# Reshaping a nanobody against a Marinobacterium DUF4426 protein

The target is a Marinobacterium protein containing DUF4426, a domain of unknown function, and the binder is a nanobody.

Target sequence: MRSLMVLLLTSLFTLSVHAEQKQIERGYEVHYNAFNSSFVTPEVAAANSILRSKVRALVNVAVFKLEQNGDKTAVRANIKGEASNLLQQIQTIEFKPIIEGDAIYYIGGFRFSEEERMTIELEVTPDPNQAPIKVSFNQTFYTE

Starting nanobody: EVQLVESGGGLVQAGGSLRLSCVASGIDSPLLGMAWYRQPPGNERDWVATIFFGSTYYADSVKGRFTVSRDNAKNTLYLQMNSLEPEDTATYYCWDLTYQIWGQGTLVTVSS

Predicted starting complex, target first:
Amino acid sequence: MRSLMVLLLTSLFTLSVHAEQKQIERGYEVHYNAFNSSFVTPEVAAANSILRSKVRALVNVAVFKLEQNGDKTAVRANIKGEASNLLQQIQTIEFKPIIEGDAIYYIGGFRFSEEERMTIELEVTPDPNQAPIKVSFNQTFYTE
Amino acid sequence: EVQLVESGGGLVQAGGSLRLSCVASGIDSPLLGMAWYRQPPGNERDWVATIFFGSTYYADSVKGRFTVSRDNAKNTLYLQMNSLEPEDTATYYCWDLTYQIWGQGTLVTVSS
């Protein structure tokens, strides 16, 4: 009887796994993430004009329009981004589009110091006649 | 939960061919890039091939023998390995850039 209770307690600890990095607003689904530029191999970075460095991060954004039938379609958007640290030093993130068939991605970058906690703020405008979709997230970066 | 599961490894004679698969499950975001790595016995993990937005990239040691491809509808990465050599013996791992995760690996053994 005690072994069953221990197994139940340990299984509860395995249920909490992943936070999705997306925001749904006004019929749009905005996917976002940030990662070290060093996670892109040197060959791939060179071929795609990605500045690769131990002290640079990349931000990826993909925007989808939600259709009535439950499908989603990749859409273009104007994207403004800023990265800030705890000292309120701000960097503008310049996004460039990368298009693969029907897929549309936006990649931008910023610099960080070892163990620096960065706040990334995005304004995503898929429809110029509507207010921007605002996204904010925090992440700590470590030099590779 | 996002997972990568490799399959298709096994024992093959030198000069033979194998096709590896890596199935990605639990995907909610677009996959930016995926890669194959390999770890020979007693050695470090080496890069083999990458697909990044539909363009393919290869290590010099496998160019002309290996082909990486991806089926986005199935969220599956492939590695076609031709003209296998004993030096290709390794555990082959799938890696995904978007989620920064590894698969469990699949063992390839190439006999002389």
């Amino acid at each position: 009887m005690r072994s069953l209770m221990v197994l139940l307690l340990t299984s509860l600890f395995t249920l909490s796994v992943h936070a999705e990095q997306k925001q749904i607003e006004r019929g749009y689904e905005v996917h976002y993430n940030a990662f070290n530029s060093s996670f892109v191999t040197p060959e791939v970075a060179a071929a795609n004009s990605i500045l690769r460095s131990k002290v640079r991060a990349l931000v990826n954004v993909a925007v989808f329009k939600l259709e009535q039938n439950g499908d989603k379609t990749a859409v273009r958007a104007n994207i403004k981004g800023e990265a800030s640290n705890l000292l309120q030093q701000i960097q503008t993130i310049e996004f460039k589009p990368i298009i693969e068939g029907d897929a549309i991605y936006y990649i931008g970058g910023f610099r960080f110091s070892e163990e620096e906690r960065m706040t990334i703020e995005l304004e995503v405008t898929p429809d110029p006649n509507q207010a921007p979709i605002k996204v904010s997230f925090n992440q700590t970066f470590y030099t590779e | 939960e996002v997972q990568l599961v490799e399959s298709g490894g096994g024992l093959v004679q030198a000069g033979g061919s194998l096709r590896l698969s890596c199935v990605a499950s639990g995907i909610d975001s677009p996959l930016l890039g995926m890669a194959w790595y390999r770890q020979p016995p007693g050695n470090e993990r080496d890069w083999v091939a990458t697909i990044f937005f539909g363009s393919t990239y290869y290590a010099d040691s496998v160019k002309g023998r290996f082909t990486v491809s991806r089926d986005n509808a199935k969220n599956t990465l492939y590695l076609q390995m031709n003209s296998l050599e004993p030096e290709d013996t390794a555990t082959y791992y799938c890696w995904d850039l978007t989620y920064q995760i590894w698969g469990q690996g699949t063992l390839v053994t190439v006999s002389s």

Residues are numbered sequentially along each chain, without an antibody numbering scheme. All structures and effects on binding described here are computed from models, and none is measured.

The site spans a face of target strands, bearing Phe35, Phe64 and Tyr105, and a helical region that includes Phe39, Val44 and Asn48. Charged target residues, including Glu20, Lys22 and Glu29, line one edge. Each variant is made from the baseline, the best design so far, and compared with it.

## P30Y, L32Y and F52T

Next to the starting baseline, the P30Y, L32Y and F52T variant is predicted to bind worse. In CDR1, Pro30 originally rests against target His31, Phe64 and Tyr105, and Leu32 against Phe35, Asn60 and Tyr105. In CDR2, Phe52 covers target Val44, Asn48 and Ile50. The variant has no reliable pose. The tyrosines may crowd the strands, or threonine may cover too little, but their effects cannot be separated.

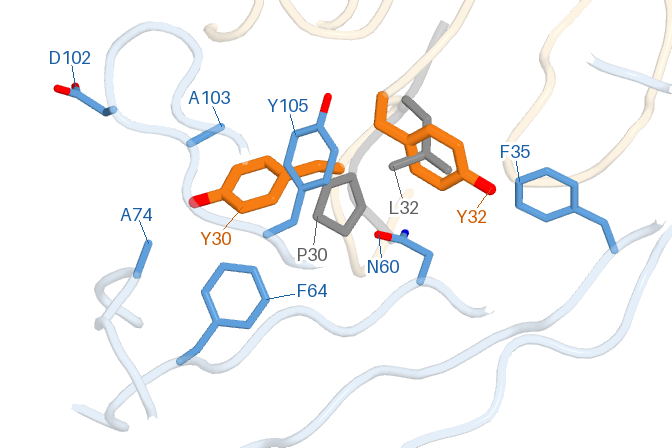
L32Y and P30Y near target Phe35, Asn60, Phe64 and Tyr105, with old side chains gray, new ones orange and target residues blue. Throughout, dashed lines are the polar contacts of just the one model drawn; some don't hold up in repeat predictions, and the text doesn't count them.

## L97E

Predicted affinity after L97E is sharply reduced. Leu97, in CDR3, lies against target Phe35 and Phe39, and with glutamate the model finds no dependable placement. A carboxylate probably suits this spot poorly, since it would shed water without gaining a charged partner.

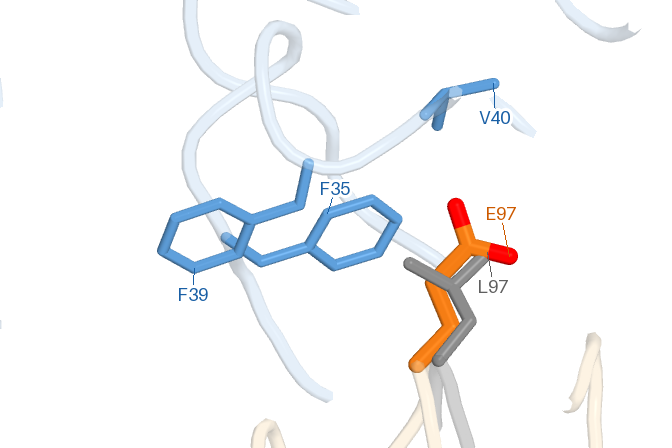
L97E beside target Phe35, Phe39 and Val40.

## L97G

Following L97G, modelled binding is greatly weakened, and the pose is again uncertain. Glycine adds no charge but removes the side chain that meets target Phe35 and Phe39. Together with L97E, this suggests that the hydrophobic contact itself matters.

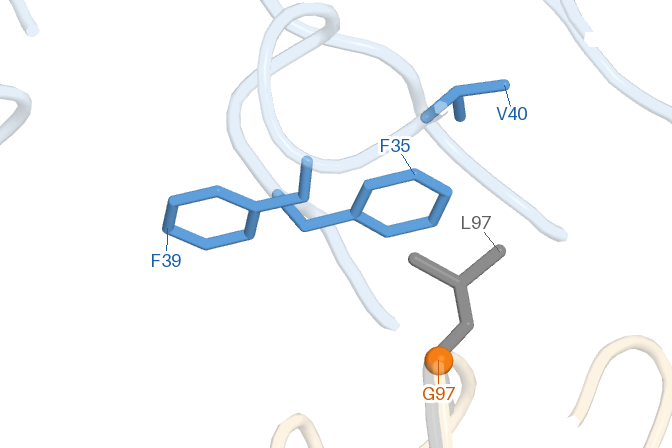
L97G, overlaid on the earlier design's pose, with target Phe35, Phe39 and Val40.

## S29H, L32Q and W95Y

The S29H, L32Q and W95Y variant is expected to bind less well than the baseline. In CDR1, His29 hydrogen bonds to target Glu20, whereas serine bonds to His31. Gln32 bonds to target Asn60 but gives up leucine's contact with Phe35. In CDR3, Tyr95 fails to keep tryptophan's hold on target Phe39, and binder Leu97 also leaves Phe35. The new polar contacts apparently do not repay the lost hydrophobic packing.

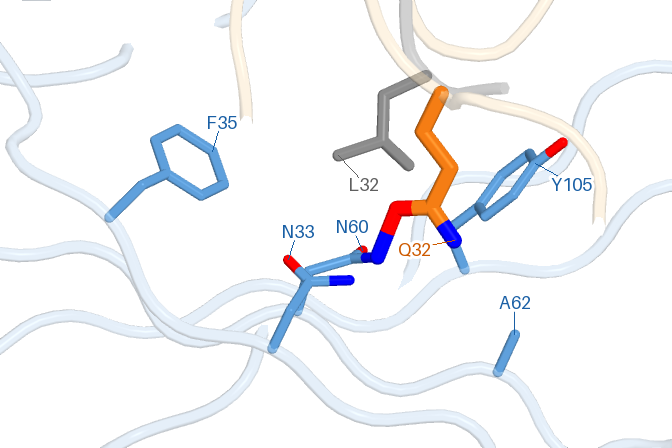
L32Q among target Asn33, Phe35, Asn60 and Tyr105.

## G54D and L97F

Computed affinity after G54D and L97F is much lower, and no clear pose emerges. Gly54, in CDR2, only grazes target Glu100, which could repel an aspartate. Phenylalanine keeps position 97 hydrophobic but may fit less well than leucine against target Phe35 and Phe39. Either change could be responsible.

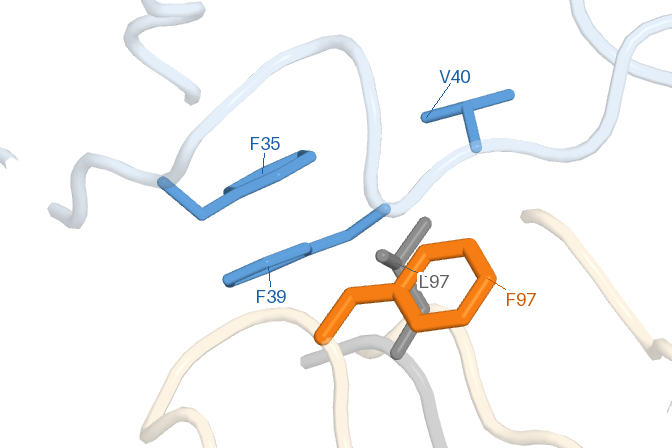
L97F next to target Phe35, Phe39 and Val40.

## F52K

With F52K, predicted binding falls steeply. The binder loses the ring that covers target Val44, Asn48 and Ile50, and can no longer be placed with confidence. A flexible, charged lysine is probably a poor substitute on this largely nonpolar patch.

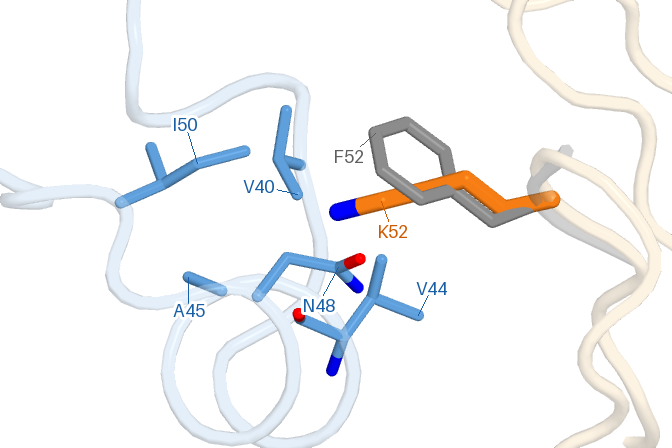
F52K, overlaid on the earlier design's pose, with target Val44, Asn48 and Ile50.

## S29N and F53P

Compared with the baseline, the S29N and F53P variant is predicted to bind better. Asn29 keeps serine's hydrogen bond to target His31 and also reaches Phe64. In CDR2, Pro53 retains phenylalanine's contacts with target Ile98 and Tyr105, though not Glu100. The pose shifts, giving binder Val2 and Asp28 backbone hydrogen bonds to target His18 and Glu20, respectively. The gain may owe as much to this reseating as to either side chain. Both changes enter the baseline.

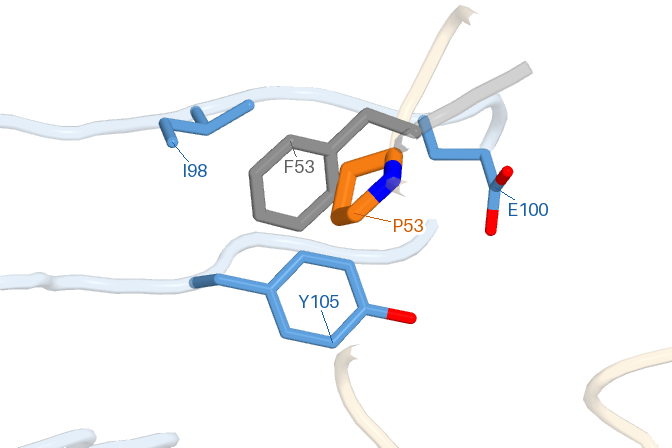
F53P against target Ile98, Glu100 and Tyr105.

## D28S

Predicted affinity after D28S is improved. Asp28, in CDR1, forms salt bridges with target Lys22 and Lys72 but also sits near the negatively charged Glu20 and Glu29. Serine keeps the backbone hydrogen bonds to Glu20 and Lys72 and adds side-chain bonds to both. On this mixed-charge edge, relief from repulsion may outweigh the lost salt bridges. D28S is carried forward.

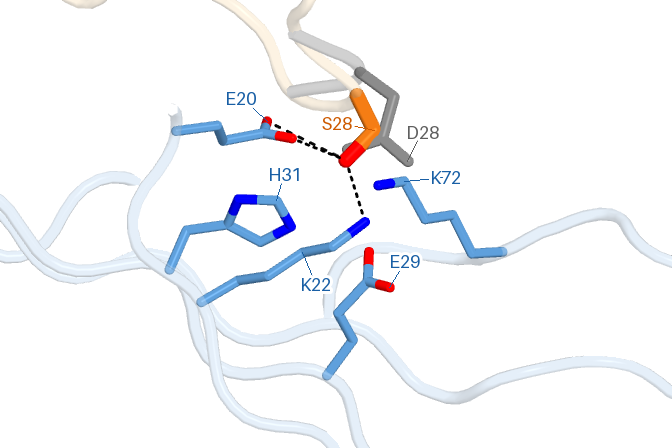
D28S amid target Glu20, Lys22, Glu29 and Lys72.

## P30V, G54R and T98V

Following P30V, G54R and T98V, modelled binding is reduced. Val30 presses against target Phe64 and Tyr105, which proline only brushes in this baseline. Arg54 gains packing on target Glu100 and a hydrogen bond to the backbone of Ile99. In CDR3, Val98 touches target Asn33 just as threonine does. The interface looks richer, so the contacts do not explain the decline.

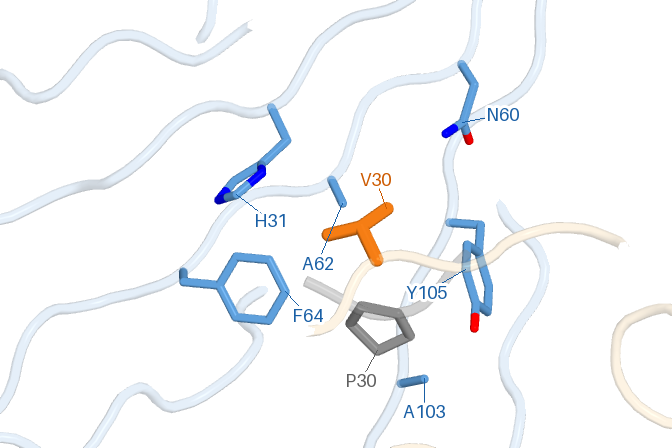
P30V near target His31, Phe64 and Tyr105.

## G26S, N29D and Y57F

Against the baseline, the G26S, N29D and Y57F variant is expected to bind more weakly. Ser26 in CDR1, like glycine, scarcely reaches target Glu20. Asp29 loses asparagine's hydrogen bond to target His31 and its contact with Phe64, while bringing negative charge close to Glu20. In CDR2, Phe57 still lies on the target helix but lacks the hydroxyl that bonds to Asn48. Repulsion and lost hydrogen bonds are both plausible costs.

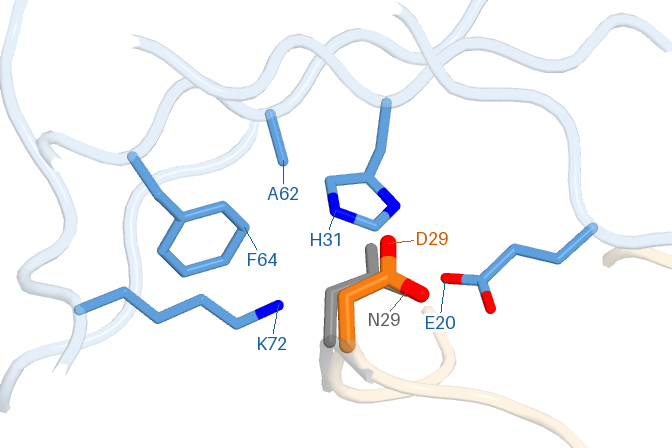
N29D near target Glu20, His31 and Phe64.

## P53Q and Y57F

Computed affinity after P53Q and Y57F drops heavily, leaving no trustworthy pose. In the baseline, Pro53 sits on target Ile98, Glu100 and Tyr105, while Tyr57 rests on Glu43, Val44 and Ala47 and bonds to Asn48. The previous variant holds a pose despite Y57F, which casts suspicion on the flexible, polar glutamine without isolating it.

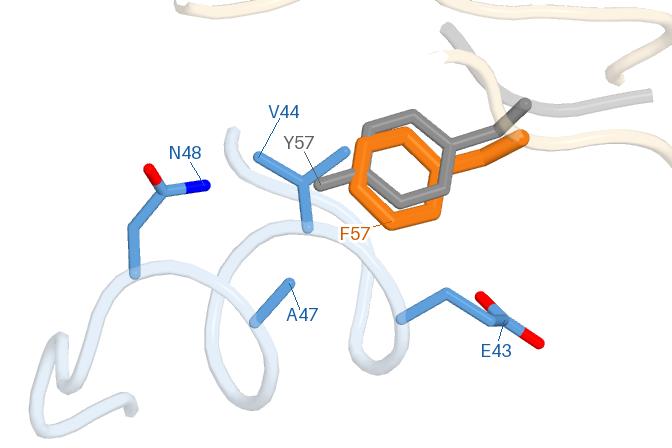
Y57F along target Glu43, Val44, Ala47 and Asn48.

## T98N

With T98N, predicted binding is enhanced. Threonine simply touches target Asn33, whereas asparagine keeps that contact and hydrogen bonds to both Asn33 and Asn60. An amide can donate and accept hydrogen bonds, which likely makes it a good match for these target amides. Binder Trp95 also settles against target Phe39, although Leu32 leaves Phe35. T98N joins the baseline.

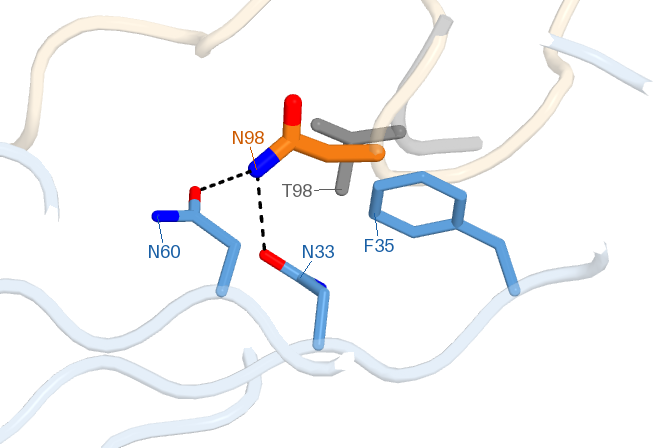
T98N with target Asn33, Phe35 and Asn60.

## G33P, S55K and T56P

Next to the baseline, the G33P, S55K and T56P variant is predicted to bind more tightly. In CDR1, Pro33 meets target Tyr105, where glycine makes no lasting contact. In CDR2, Ser55 only skims target Asn48, while lysine lies against Glu100. Position 56 has no stable target contact before or after. Binder Leu31 also gains packing on target Phe64 and Ala103. Added contact and stiffer loops may both help, and all three changes are kept.

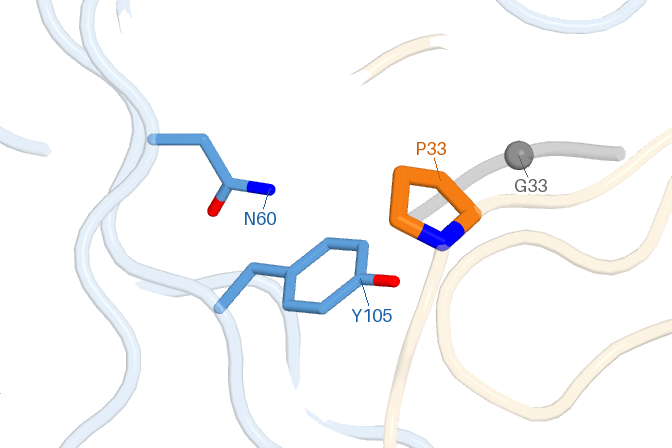
G33P beside target Asn60 and Tyr105.

## P53F and N98T

Predicted affinity after P53F and N98T, which restore starting residues, is greatly reduced. Thr98 loses the hydrogen bonds to target Asn33 and Asn60. Phe53 trades proline's contacts with target Glu100 and Ala103 for Asn60 and Ile107, while binder Pro30 and Pro33 lose target Phe64 and Tyr105, respectively. The bulkier ring may unseat its neighbors, compounding the loss at position 98.

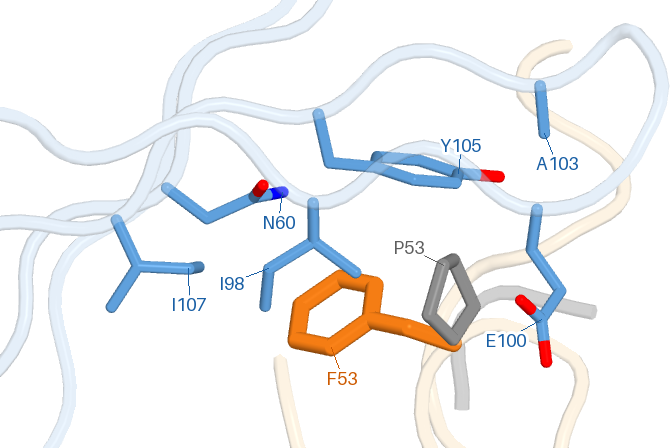
P53F among target Asn60, Ile98, Glu100, Ala103, Tyr105 and Ile107.

## F52Y

Following F52Y, modelled binding is much weaker. Phe52 now nestles among target Val44, Asn48, Ile50, Ile98 and Tyr105, but tyrosine keeps only Val44 and Ile50. Binder Leu31 and Pro33 also lose their packing on target Phe64 and Tyr105, respectively. The pocket seems unable to accommodate even an added hydroxyl, consistent with the poor predictions for the lysine and threonine variants.

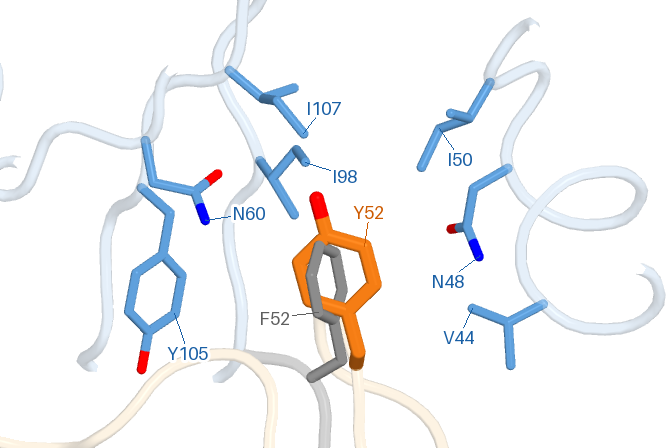
F52Y among target Val44, Asn48, Ile50, Ile98 and Tyr105.

## S28D and Y57F

The S28D and Y57F variant is expected to bind about as well as the baseline, and is not adopted. Asp28 swaps serine's side-chain hydrogen bonds for salt bridges to target Lys22 and Lys72, again approaching Glu20 and Glu29. Phe57 keeps target Val44 and Ala47 but loses the bond to Asn48. Unless the changes offset each other, that bond matters little here, and serine's earlier advantage depends on context.

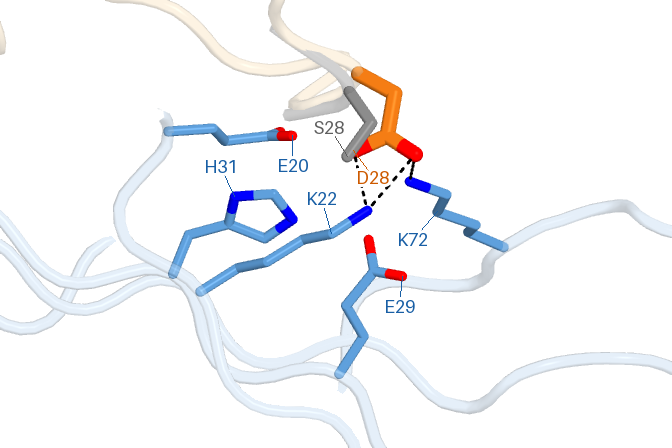
S28D amid target Glu20, Lys22, Glu29 and Lys72.

## N29Y

Computed affinity after N29Y is sharply lower. Asn29 touches target His31 and makes a backbone hydrogen bond to Glu20. Tyrosine keeps His31 and reaches Phe64, but the backbone bond disappears and binder Pro30 loses its own contact with Phe64. The large ring probably pushes CDR1 out of position.

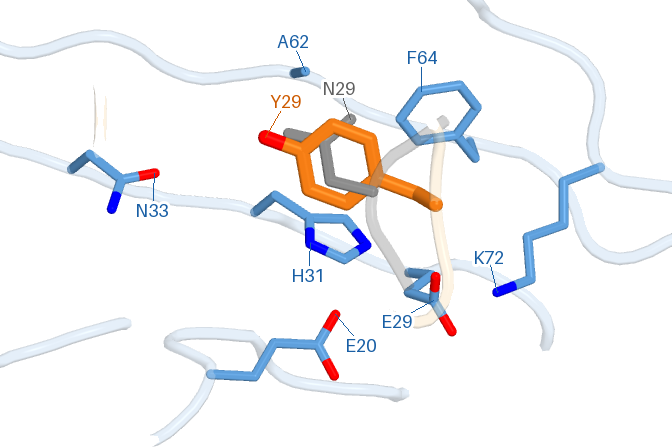
N29Y near target Glu20, His31 and Phe64.

## What the target wants from a binder

The best design carries D28S, S29N, G33P, F53P, S55K, T56P and T98N. It has a confidently modelled interface and is predicted to bind far better than the starting nanobody.

Final nanobody: EVQLVESGGGLVQAGGSLRLSCVASGISNPLLPMAWYRQPPGNERDWVATIFPGKPYYADSVKGRFTVSRDNAKNTLYLQMNSLEPEDTATYYCWDLNYQIWGQGTLVTVSS

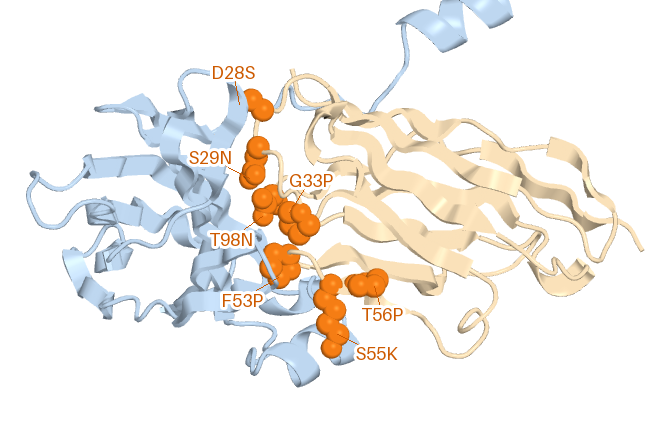
The final complex, with the target pale blue, the binder pale orange and side chains that differ from the start as orange spheres.

The predictions favor two closely fitted hydrophobic anchors on the binder: Phe52 in the pocket around target Val44 and Ile50, and Leu97 against target Phe35 and Phe39. Around them, binder Pro30, Leu31, Pro33 and Pro53 cover the strand face near target Phe64, Ile98 and Tyr105, while Tyr57 rests on the helix and Lys55 meets Glu100. The added prolines and lysine are supported only in combination with other changes.

At polar spots, the predictions favor compact, neutral hydrogen-bonding residues on the binder: Asn98 facing target Asn33 and Asn60, Asn29 beside His31 and, less firmly, Ser28 at the charged edge. They argue against charge at either anchor, a hydroxyl on the ring at 52, glycine at 97 and a bulky ring at 29. More tentatively, they disfavor negative charge at 29 and replacing the proline at 53.